# Designing a minibinder for an ArnR1-like winged helix-turn-helix protein

The target is an ArnR1-like winged helix-turn-helix domain-containing protein from unclassified Nitrososphaerota.

Target sequence: MKSVFANRKKRSRDEIIASILFTAKQGTSKTGIMYANYLSFSQLNKYLIFGVKSKIIYLNGDGKYFTTPKGLEYLKCFEEVHNIENSAVAKRKLLDEILAGEDYT

Starting binder: DKEEYFERQKKLHKDNTPEEVLEDLFLAIIFFVEDVIIAVRNSKKKGESDEELLKKLEKLVETFEFHLEIIKYQFKRALKQ

Folding the sequences together gives this model.
């Protein structure tokens, strides 16, 4: 199971958080999170501490991490923001194409 | 597969400093110890056979060895080797 964001060359903090939340939806080990998201050990440690502290994931007694309802809300909002940003980029590109070859500055 | 994973680790973390690679080594050791402790505790809780536990421990060692190879590569790269 691979995160939709795992193949990006450089990822923002929010992209990494969303990717971890996606991976942990059904519960997974910290090793599973690291593998699916191509994290270094330092990244894994940092994001798991943040995730637990922020209550977007929790660790059960068997060593598995699960995305919380708060984490699912974050992931849903992140995906919506991502879609809006993609739309805005596409619209801006269209504006540029409409004026292709024109210089107004 | 392990080769693809190794290559992606190289690309994603190609700019890690020697200090960051050393931190990764310390955390890899800490996480390995934690994973062994959890495996033993879970085995006792679930009543697993010794064979089942030993298979889990063998996989943990193999995973640790694999990550040590990645960390060794990163030390060589970070020290410009």
């Amino acid at each position: 199971m691979k995160s939709v964001f795992a193949n990006r060359k450089k990822r923002s903090r929010d992209e990494i958080i969303a990717s971890i939340l996606f991976t942990a939806k059904q519960g997974t080990s910290k090793t599973g999170i690291m593998y699916a998201n191509y994290l270094s050990f330092s990244q894994l440690n940092k994001y798991l501490i943040f995730g637990v502290k922020s209550k977007i994931i929790y660790l059960n007694g068997d060593g598995k991490y699960f995305t919380t309802p708060k984490g699912l809300e974050y992931l849903k909002c992140f995906e919506e923001v991502h879609n809006i940003e993609n739309s805005a980029v596409a619209k801006r590109k269209l504006l540029d194409e409409i004026l292709a070859g024109e210089d107004y500055t | 597969d392990k080769e693809e994973y190794f290559e992606r680790q190289k690309k994603l973390h190609k700019d890690n400093t020697p200090e960051e690679v050393l931190e990764d080594l310390f955390l890899a050791i800490i996480f390995f110890v934690e994973d062994v402790i959890i495996a033993v505790r879970n085995s006792k809780k679930k009543g697993e056979s010794d064979e089942e536990l030993l298979k889990k421990l063998e996989k943990l060692v193999e995973t640790f060895e694999f990550h040590l190879e990645i960390i060794k590569y990163q030390f060589k790269r970070a020290l410009k080797q």

All structures and binding changes here are computational predictions, not measurements.

## Contacts across the three helices

Problem: Should we prioritize a binder with tryptophan in place of Arg8, tyrosine in place of Leu27 and arginine in place of His67?

Solution: No, predicted binding falls sharply. Arg8 hydrogen-bonded to target Asn7 and Tyr38, while Leu27 and His67 flanked target Phe41. Larger side chains may crowd these sites, but the variant has no reliable pose to inspect.

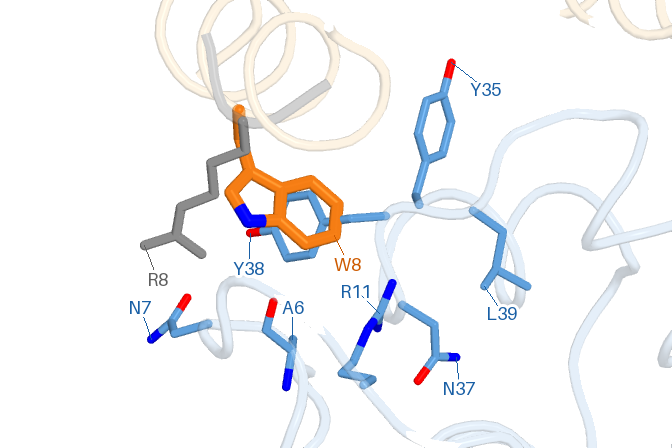
Tryptophan in place of Arg8 near target Asn7 and Tyr38, with the old side chain gray, the new orange and the target blue. In every panel, a dashed line is a polar contact in that particular model; a bond that most other predictions lack is treated as absent in the text.

Problem: Does the binder attach better with glutamine in place of Glu4, valine in place of Ala28, phenylalanine in place of Ile38 and methionine in place of Lys45?

Solution: No, it is predicted to attach far less well. Ala28 lay against target Phe41 and Ile38 against Gly63, perhaps with little spare room. Methionine also cannot keep Lys45's salt bridge to target Asp62.

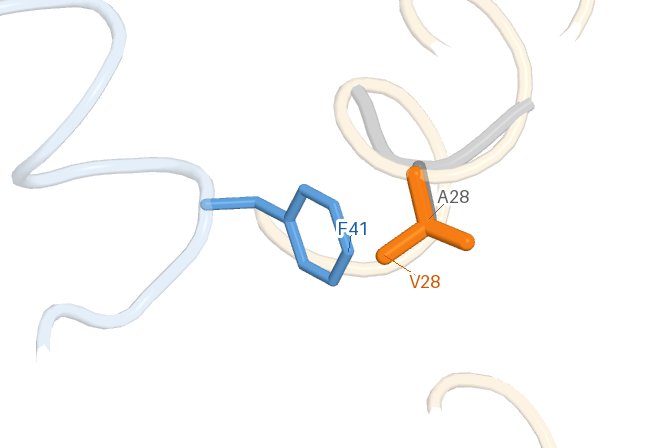
Valine in place of Ala28, beside target Phe41.

Problem: How would you rate arginine in place of Lys2 for affinity?

Solution: Null, the model suggests. Neither side chain touches the target steadily in this helix 1 position, so the starting binder remains the best design so far.

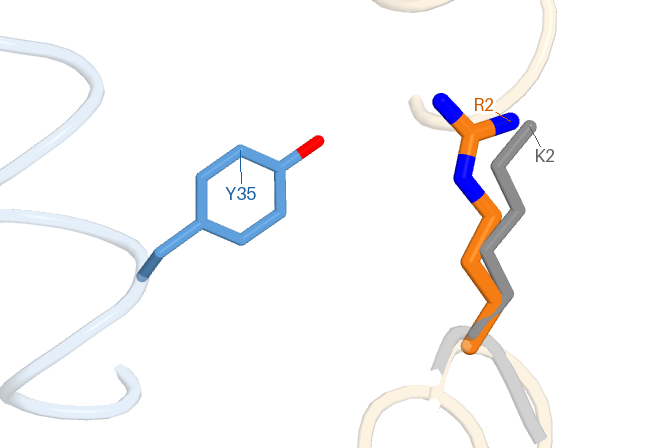
Arginine in place of Lys2, near target Tyr35.

Problem: Is it worth making a binder with tryptophan in place of Tyr5, tyrosine in place of Leu12, arginine in place of Asp24 and glutamate in place of Thr63?

Solution: No, expected binding drops steeply. Tyr5 and Leu12 rested on target Tyr38, Asp24 hydrogen-bonded to Ser42, and Thr63 grazed Thr31 and Tyr35. Every replacement is bigger, so crowding is plausible.

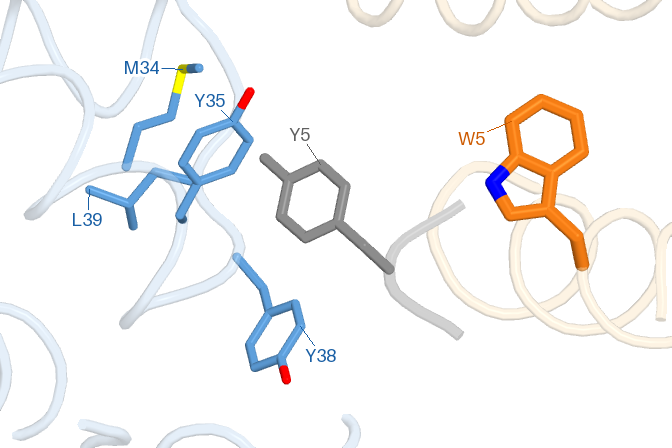
Tryptophan in place of Tyr5, near target Tyr35 and Tyr38.

## Helix 2 and its surroundings

Problem: Does attachment improve with leucine in place of Asp24, serine in place of Phe31 and asparagine in place of Lys45?

Solution: No, modelled attachment is much weaker. Phe31 packed against target Lys30, Phe41, Leu44 and Asn45, a patch serine is too small to cover. The other swaps remove side chains that bonded to target Ser42 and Asp62.

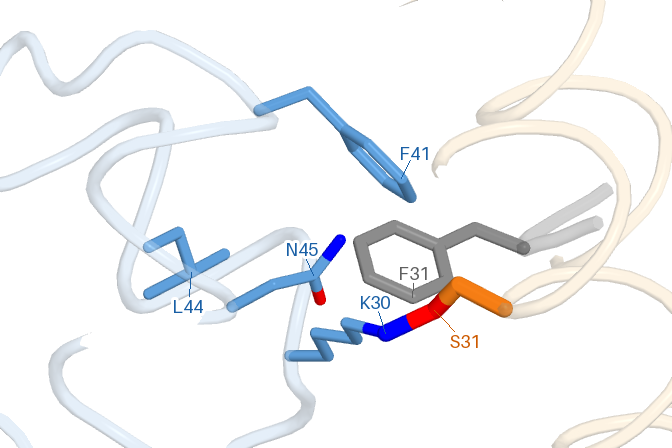
Serine in place of Phe31, facing target Phe41 and Leu44.

Problem: Is lysine in place of the binder's Ile30 positive, negative or null for affinity?

Solution: Positive, by prediction, and this becomes the best design so far. Neither residue makes steady contact with the target, so the contacts do not explain the gain.

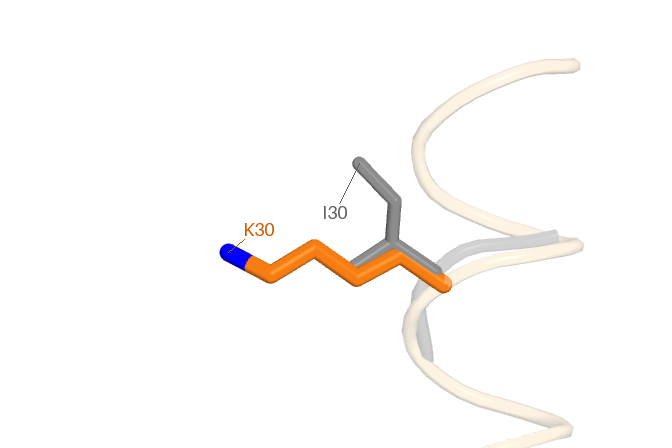
Lysine in place of Ile30, with no target residue close enough to draw.

Problem: Should we favor lysine in place of Glu23, leucine in place of Phe31 and alanine in place of Glu34?

Solution: No, computed binding falls a long way. Glu23 only brushed target Ser42, but Glu34 formed a salt bridge with target Lys30. Losing that charge, Phe31's broad ring or both could be responsible.

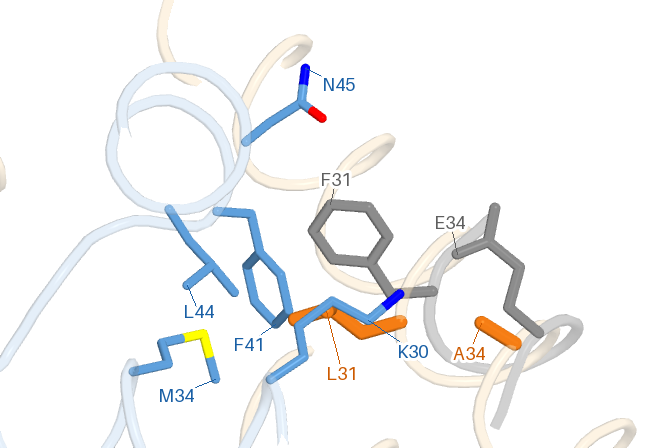
Leucine in place of Phe31 and alanine in place of Glu34, near target Lys30 and Phe41.

Problem: Does the binder hold on better with phenylalanine in place of both Glu20 and Leu27, tyrosine in place of Ala28 and glutamate in place of Lys45?

Solution: No, its predicted hold is far weaker. Leu27 and Ala28 already met target Phe41, where two added rings may not fit. Glu20 hardly reached the target, while Glu45 would bring a like charge toward target Asp62.

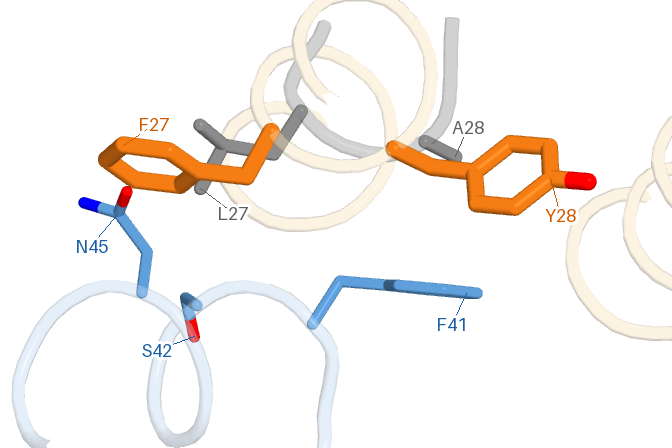
Phenylalanine in place of Leu27 and tyrosine in place of Ala28, beside target Phe41.

Problem: How do you rate glutamate in place of Lys14, isoleucine in place of Leu27 and glutamate in place of Asn42?

Solution: Negative for predicted affinity. Position 14 has no steady contact either way, and Ile27 keeps leucine's contacts with target Phe41, Ser42 and Asn45. Glu42 still touches target Asp62 but loses the hydrogen bond to its backbone, and Lys45's salt bridge disappears. Repulsion between the two acids is a reasonable suspect.

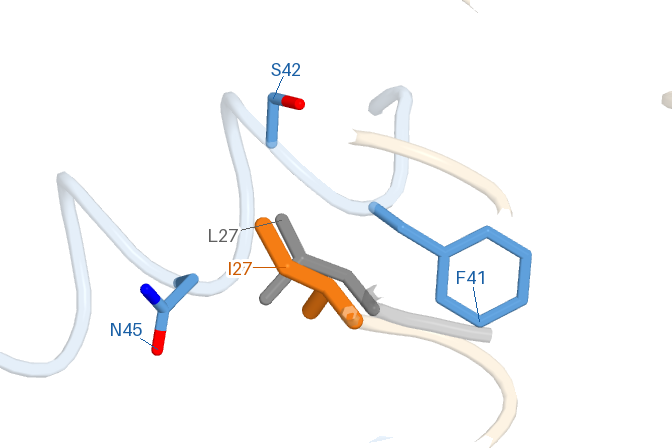
Isoleucine in place of Leu27, against target Phe41, Ser42 and Asn45.

Problem: Would you prioritize glutamine in place of Asp15, phenylalanine in place of Glu23, serine in place of Phe31 and arginine in place of Asp35?

Solution: No, predicted binding drops heavily. Asp15 and Glu23 had little or no target contact, but Asp35 hydrogen-bonded to target Thr31. Arginine there might repel target Lys30, and Phe31's ring is gone again.

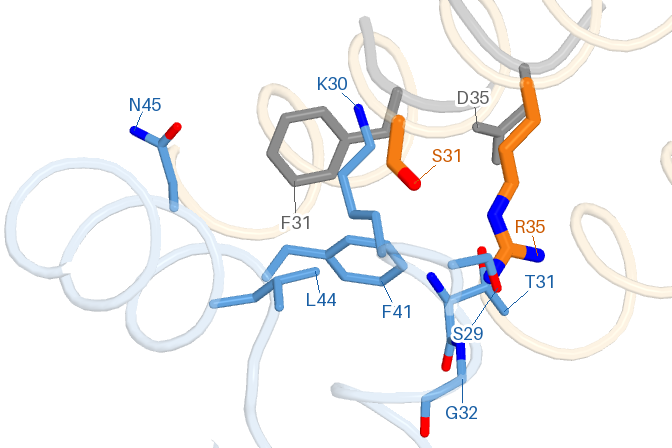
Serine in place of Phe31 and arginine in place of Asp35, near target Lys30, Thr31 and Phe41.

Problem: Is attachment better with asparagine in place of Asp24, tyrosine in place of Phe31 and arginine in place of Glu34?

Solution: No, it is expected to be much worse. Arg34 trades a salt bridge to target Lys30 for likely repulsion, and tyrosine adds a hydroxyl at a largely nonpolar patch. Asparagine's effect beside target Ser42 cannot be separated from these.

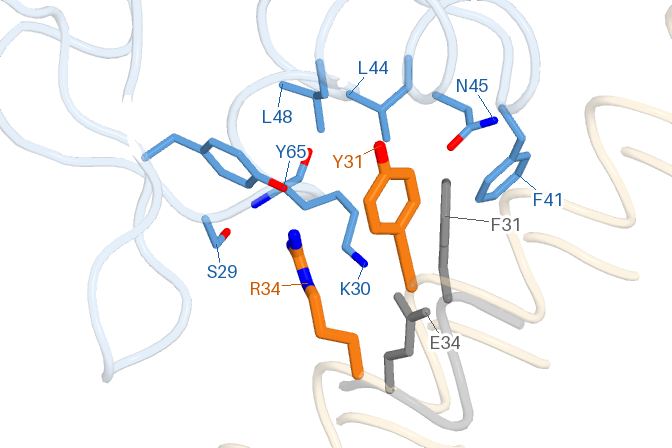
Tyrosine in place of Phe31 and arginine in place of Glu34, near target Lys30 and Leu44.

## The edges and center of the interface

Problem: What rating would you give asparagine in place of Arg8, serine in place of Asp24, tyrosine in place of Lys45 and asparagine in place of Lys46?

Solution: Positive in the model, and all four swaps enter the best design so far. Asn8 still touches target Tyr38. Ser24 keeps target Phe41 but loses the Ser42 hydrogen bonds, Tyr45 gives up the salt bridge, and position 46 remains out of contact.

Elsewhere, binder Glu4 gains a hydrogen bond to target Tyr38 and Tyr5 reaches Met34, while binder Gln9, Leu12 and His13 lose contacts with target Tyr38 or Leu39. Helix 1 may be settling differently, though no single swap can take credit.

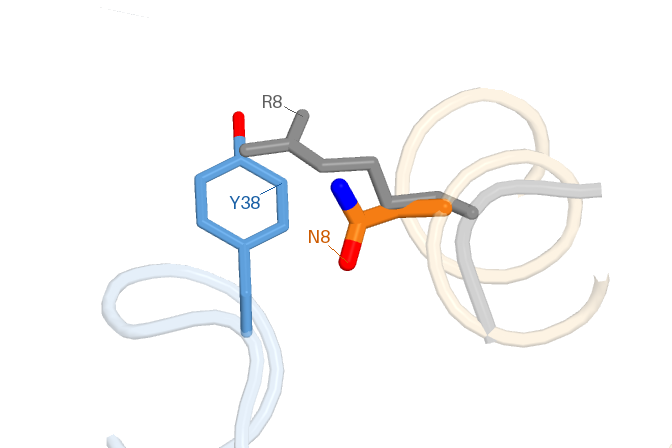
Asparagine in place of Arg8, beside target Tyr38.

Problem: Does asparagine in place of Phe31 deserve priority?

Solution: No, predicted binding collapses, leaving no trustworthy pose. This lone swap suggests that a small polar amide cannot replace the ring's packing against target Phe41 and Leu44.

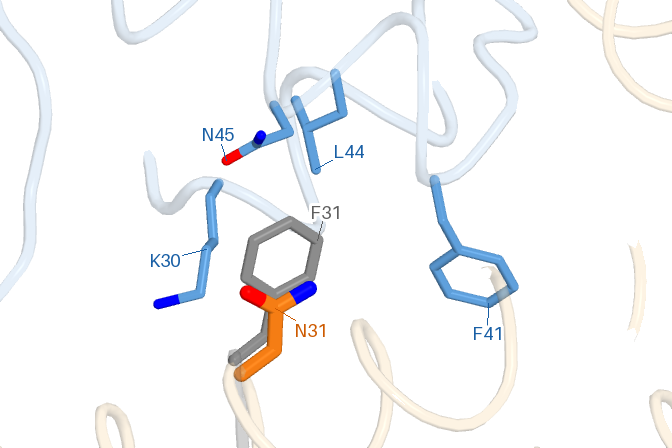
Asparagine in place of Phe31, facing target Phe41 and Leu44.

Problem: Does the binder attach better with glutamate in place of Arg41?

Solution: No, the prediction is about as before, and the swap is not kept. Neither residue holds a steady target contact. Binder Ile38 picks up target Gly63, while His67 loses Met34.

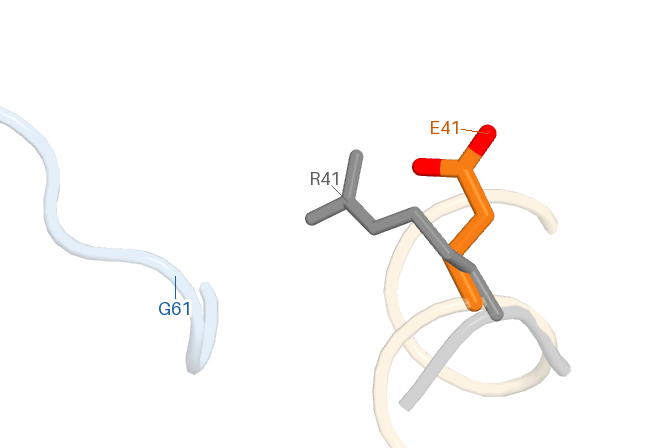
Glutamate in place of Arg41, near target Gly61.

Problem: How would you rate glutamate in place of Asn8, asparagine in place of Ser24 and isoleucine in place of Leu27?

Solution: Positive for computed affinity, so all three join the best design so far. Glu8 and Ile27 keep their predecessors' contacts, and Asn24 restores a hydrogen bond to target Ser42's backbone. Binder Glu23 and Lys30 gain hydrogen bonds to target Ser42 and Asn45 respectively, which may help, although Leu12 leaves target Lys9. Asn24 and Ile27 both appeared in losing trials, a reminder that a group's result does not judge each member.

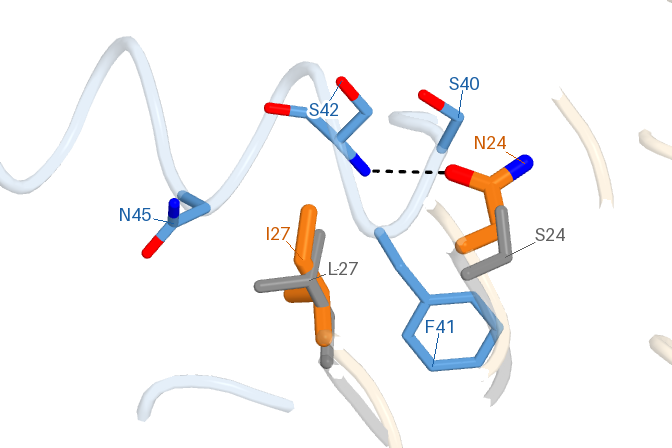
Isoleucine in place of Leu27 and asparagine in place of Ser24, near target Phe41 and Ser42.

Problem: Should we pursue arginine in place of Lys2, tyrosine in place of His13, leucine in place of Glu34 and proline in place of Asp35?

Solution: No, modelled binding falls sharply. Lys2 touched target Tyr35 and His13 touched Ser40. Likelier causes are the loss of both salt bridges to target Lys30 and a proline that could distort helix 2.

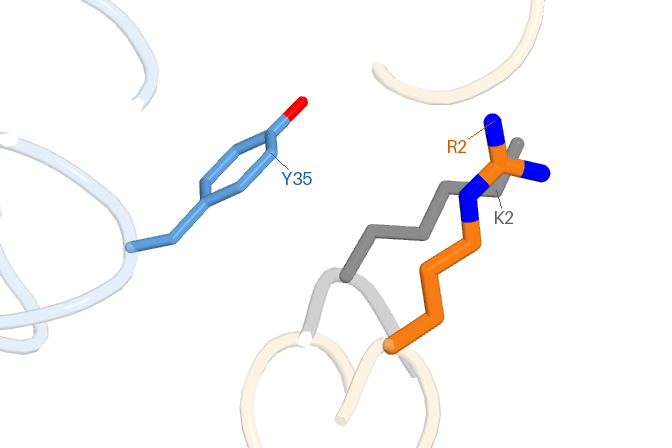
Arginine in place of Lys2, near target Tyr35.

Problem: Does phenylalanine in place of Thr63 make the binder attach better?

Solution: No, predicted attachment is far poorer. Thr63, on helix 3, only skimmed target Thr31 and Tyr35, but light contact need not mean room for a ring.

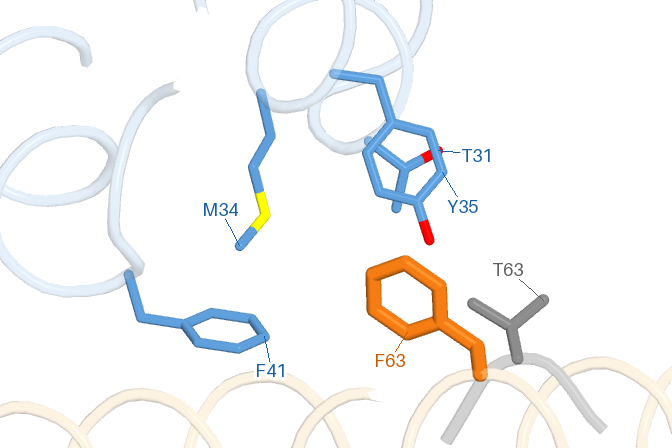
Phenylalanine in place of Thr63, near target Thr31 and Tyr35.

## What this target wants from a binder

The best design overall carries Glu8, Asn24, Ile27, Lys30, Tyr45 and Asn46. It is predicted to bind far better than the start, with a confidently modelled interface.

Final binder: DKEEYFEEQKKLHKDNTPEEVLENLFIAIKFFVEDVIIAVRNSKYNGESDEELLKKLEKLVETFEFHLEIIKYQFKRALKQ

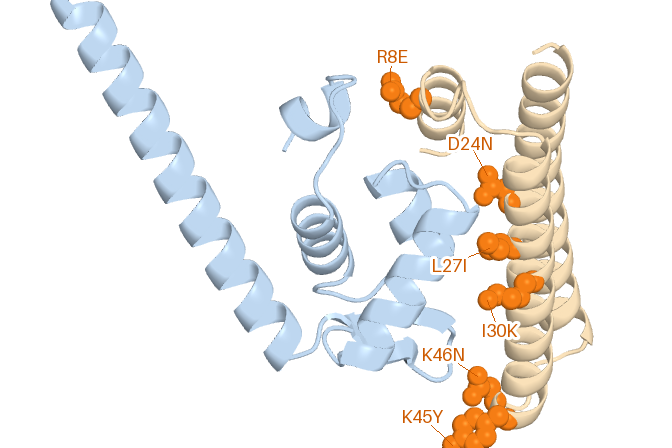
The final complex, with the target pale blue, the binder pale orange and changed side chains as orange spheres.

The predictions favor surrounding target Phe41 with binder Phe31, an aliphatic residue at 27, a small Ala28, His67 and Ile71. Phe31 has the clearest support, since every variant replacing it fared far worse.

Around that core, they favor acids at binder positions 34 and 35 for target Lys30, Glu23 and Asn24 for target Ser42, lysine at 30 near target Asn45, and Asn42 for target Asp62. Binder Glu4, Tyr5 and Glu8 meet target Tyr38, while the original salt bridge from position 45 appears dispensable.

The predictions argue against a bulky ring at binder position 63. More tentatively, because these swaps came in groups, they disfavor rings at 27 and 28, positive charges facing target Lys30 and acids facing target Asp62.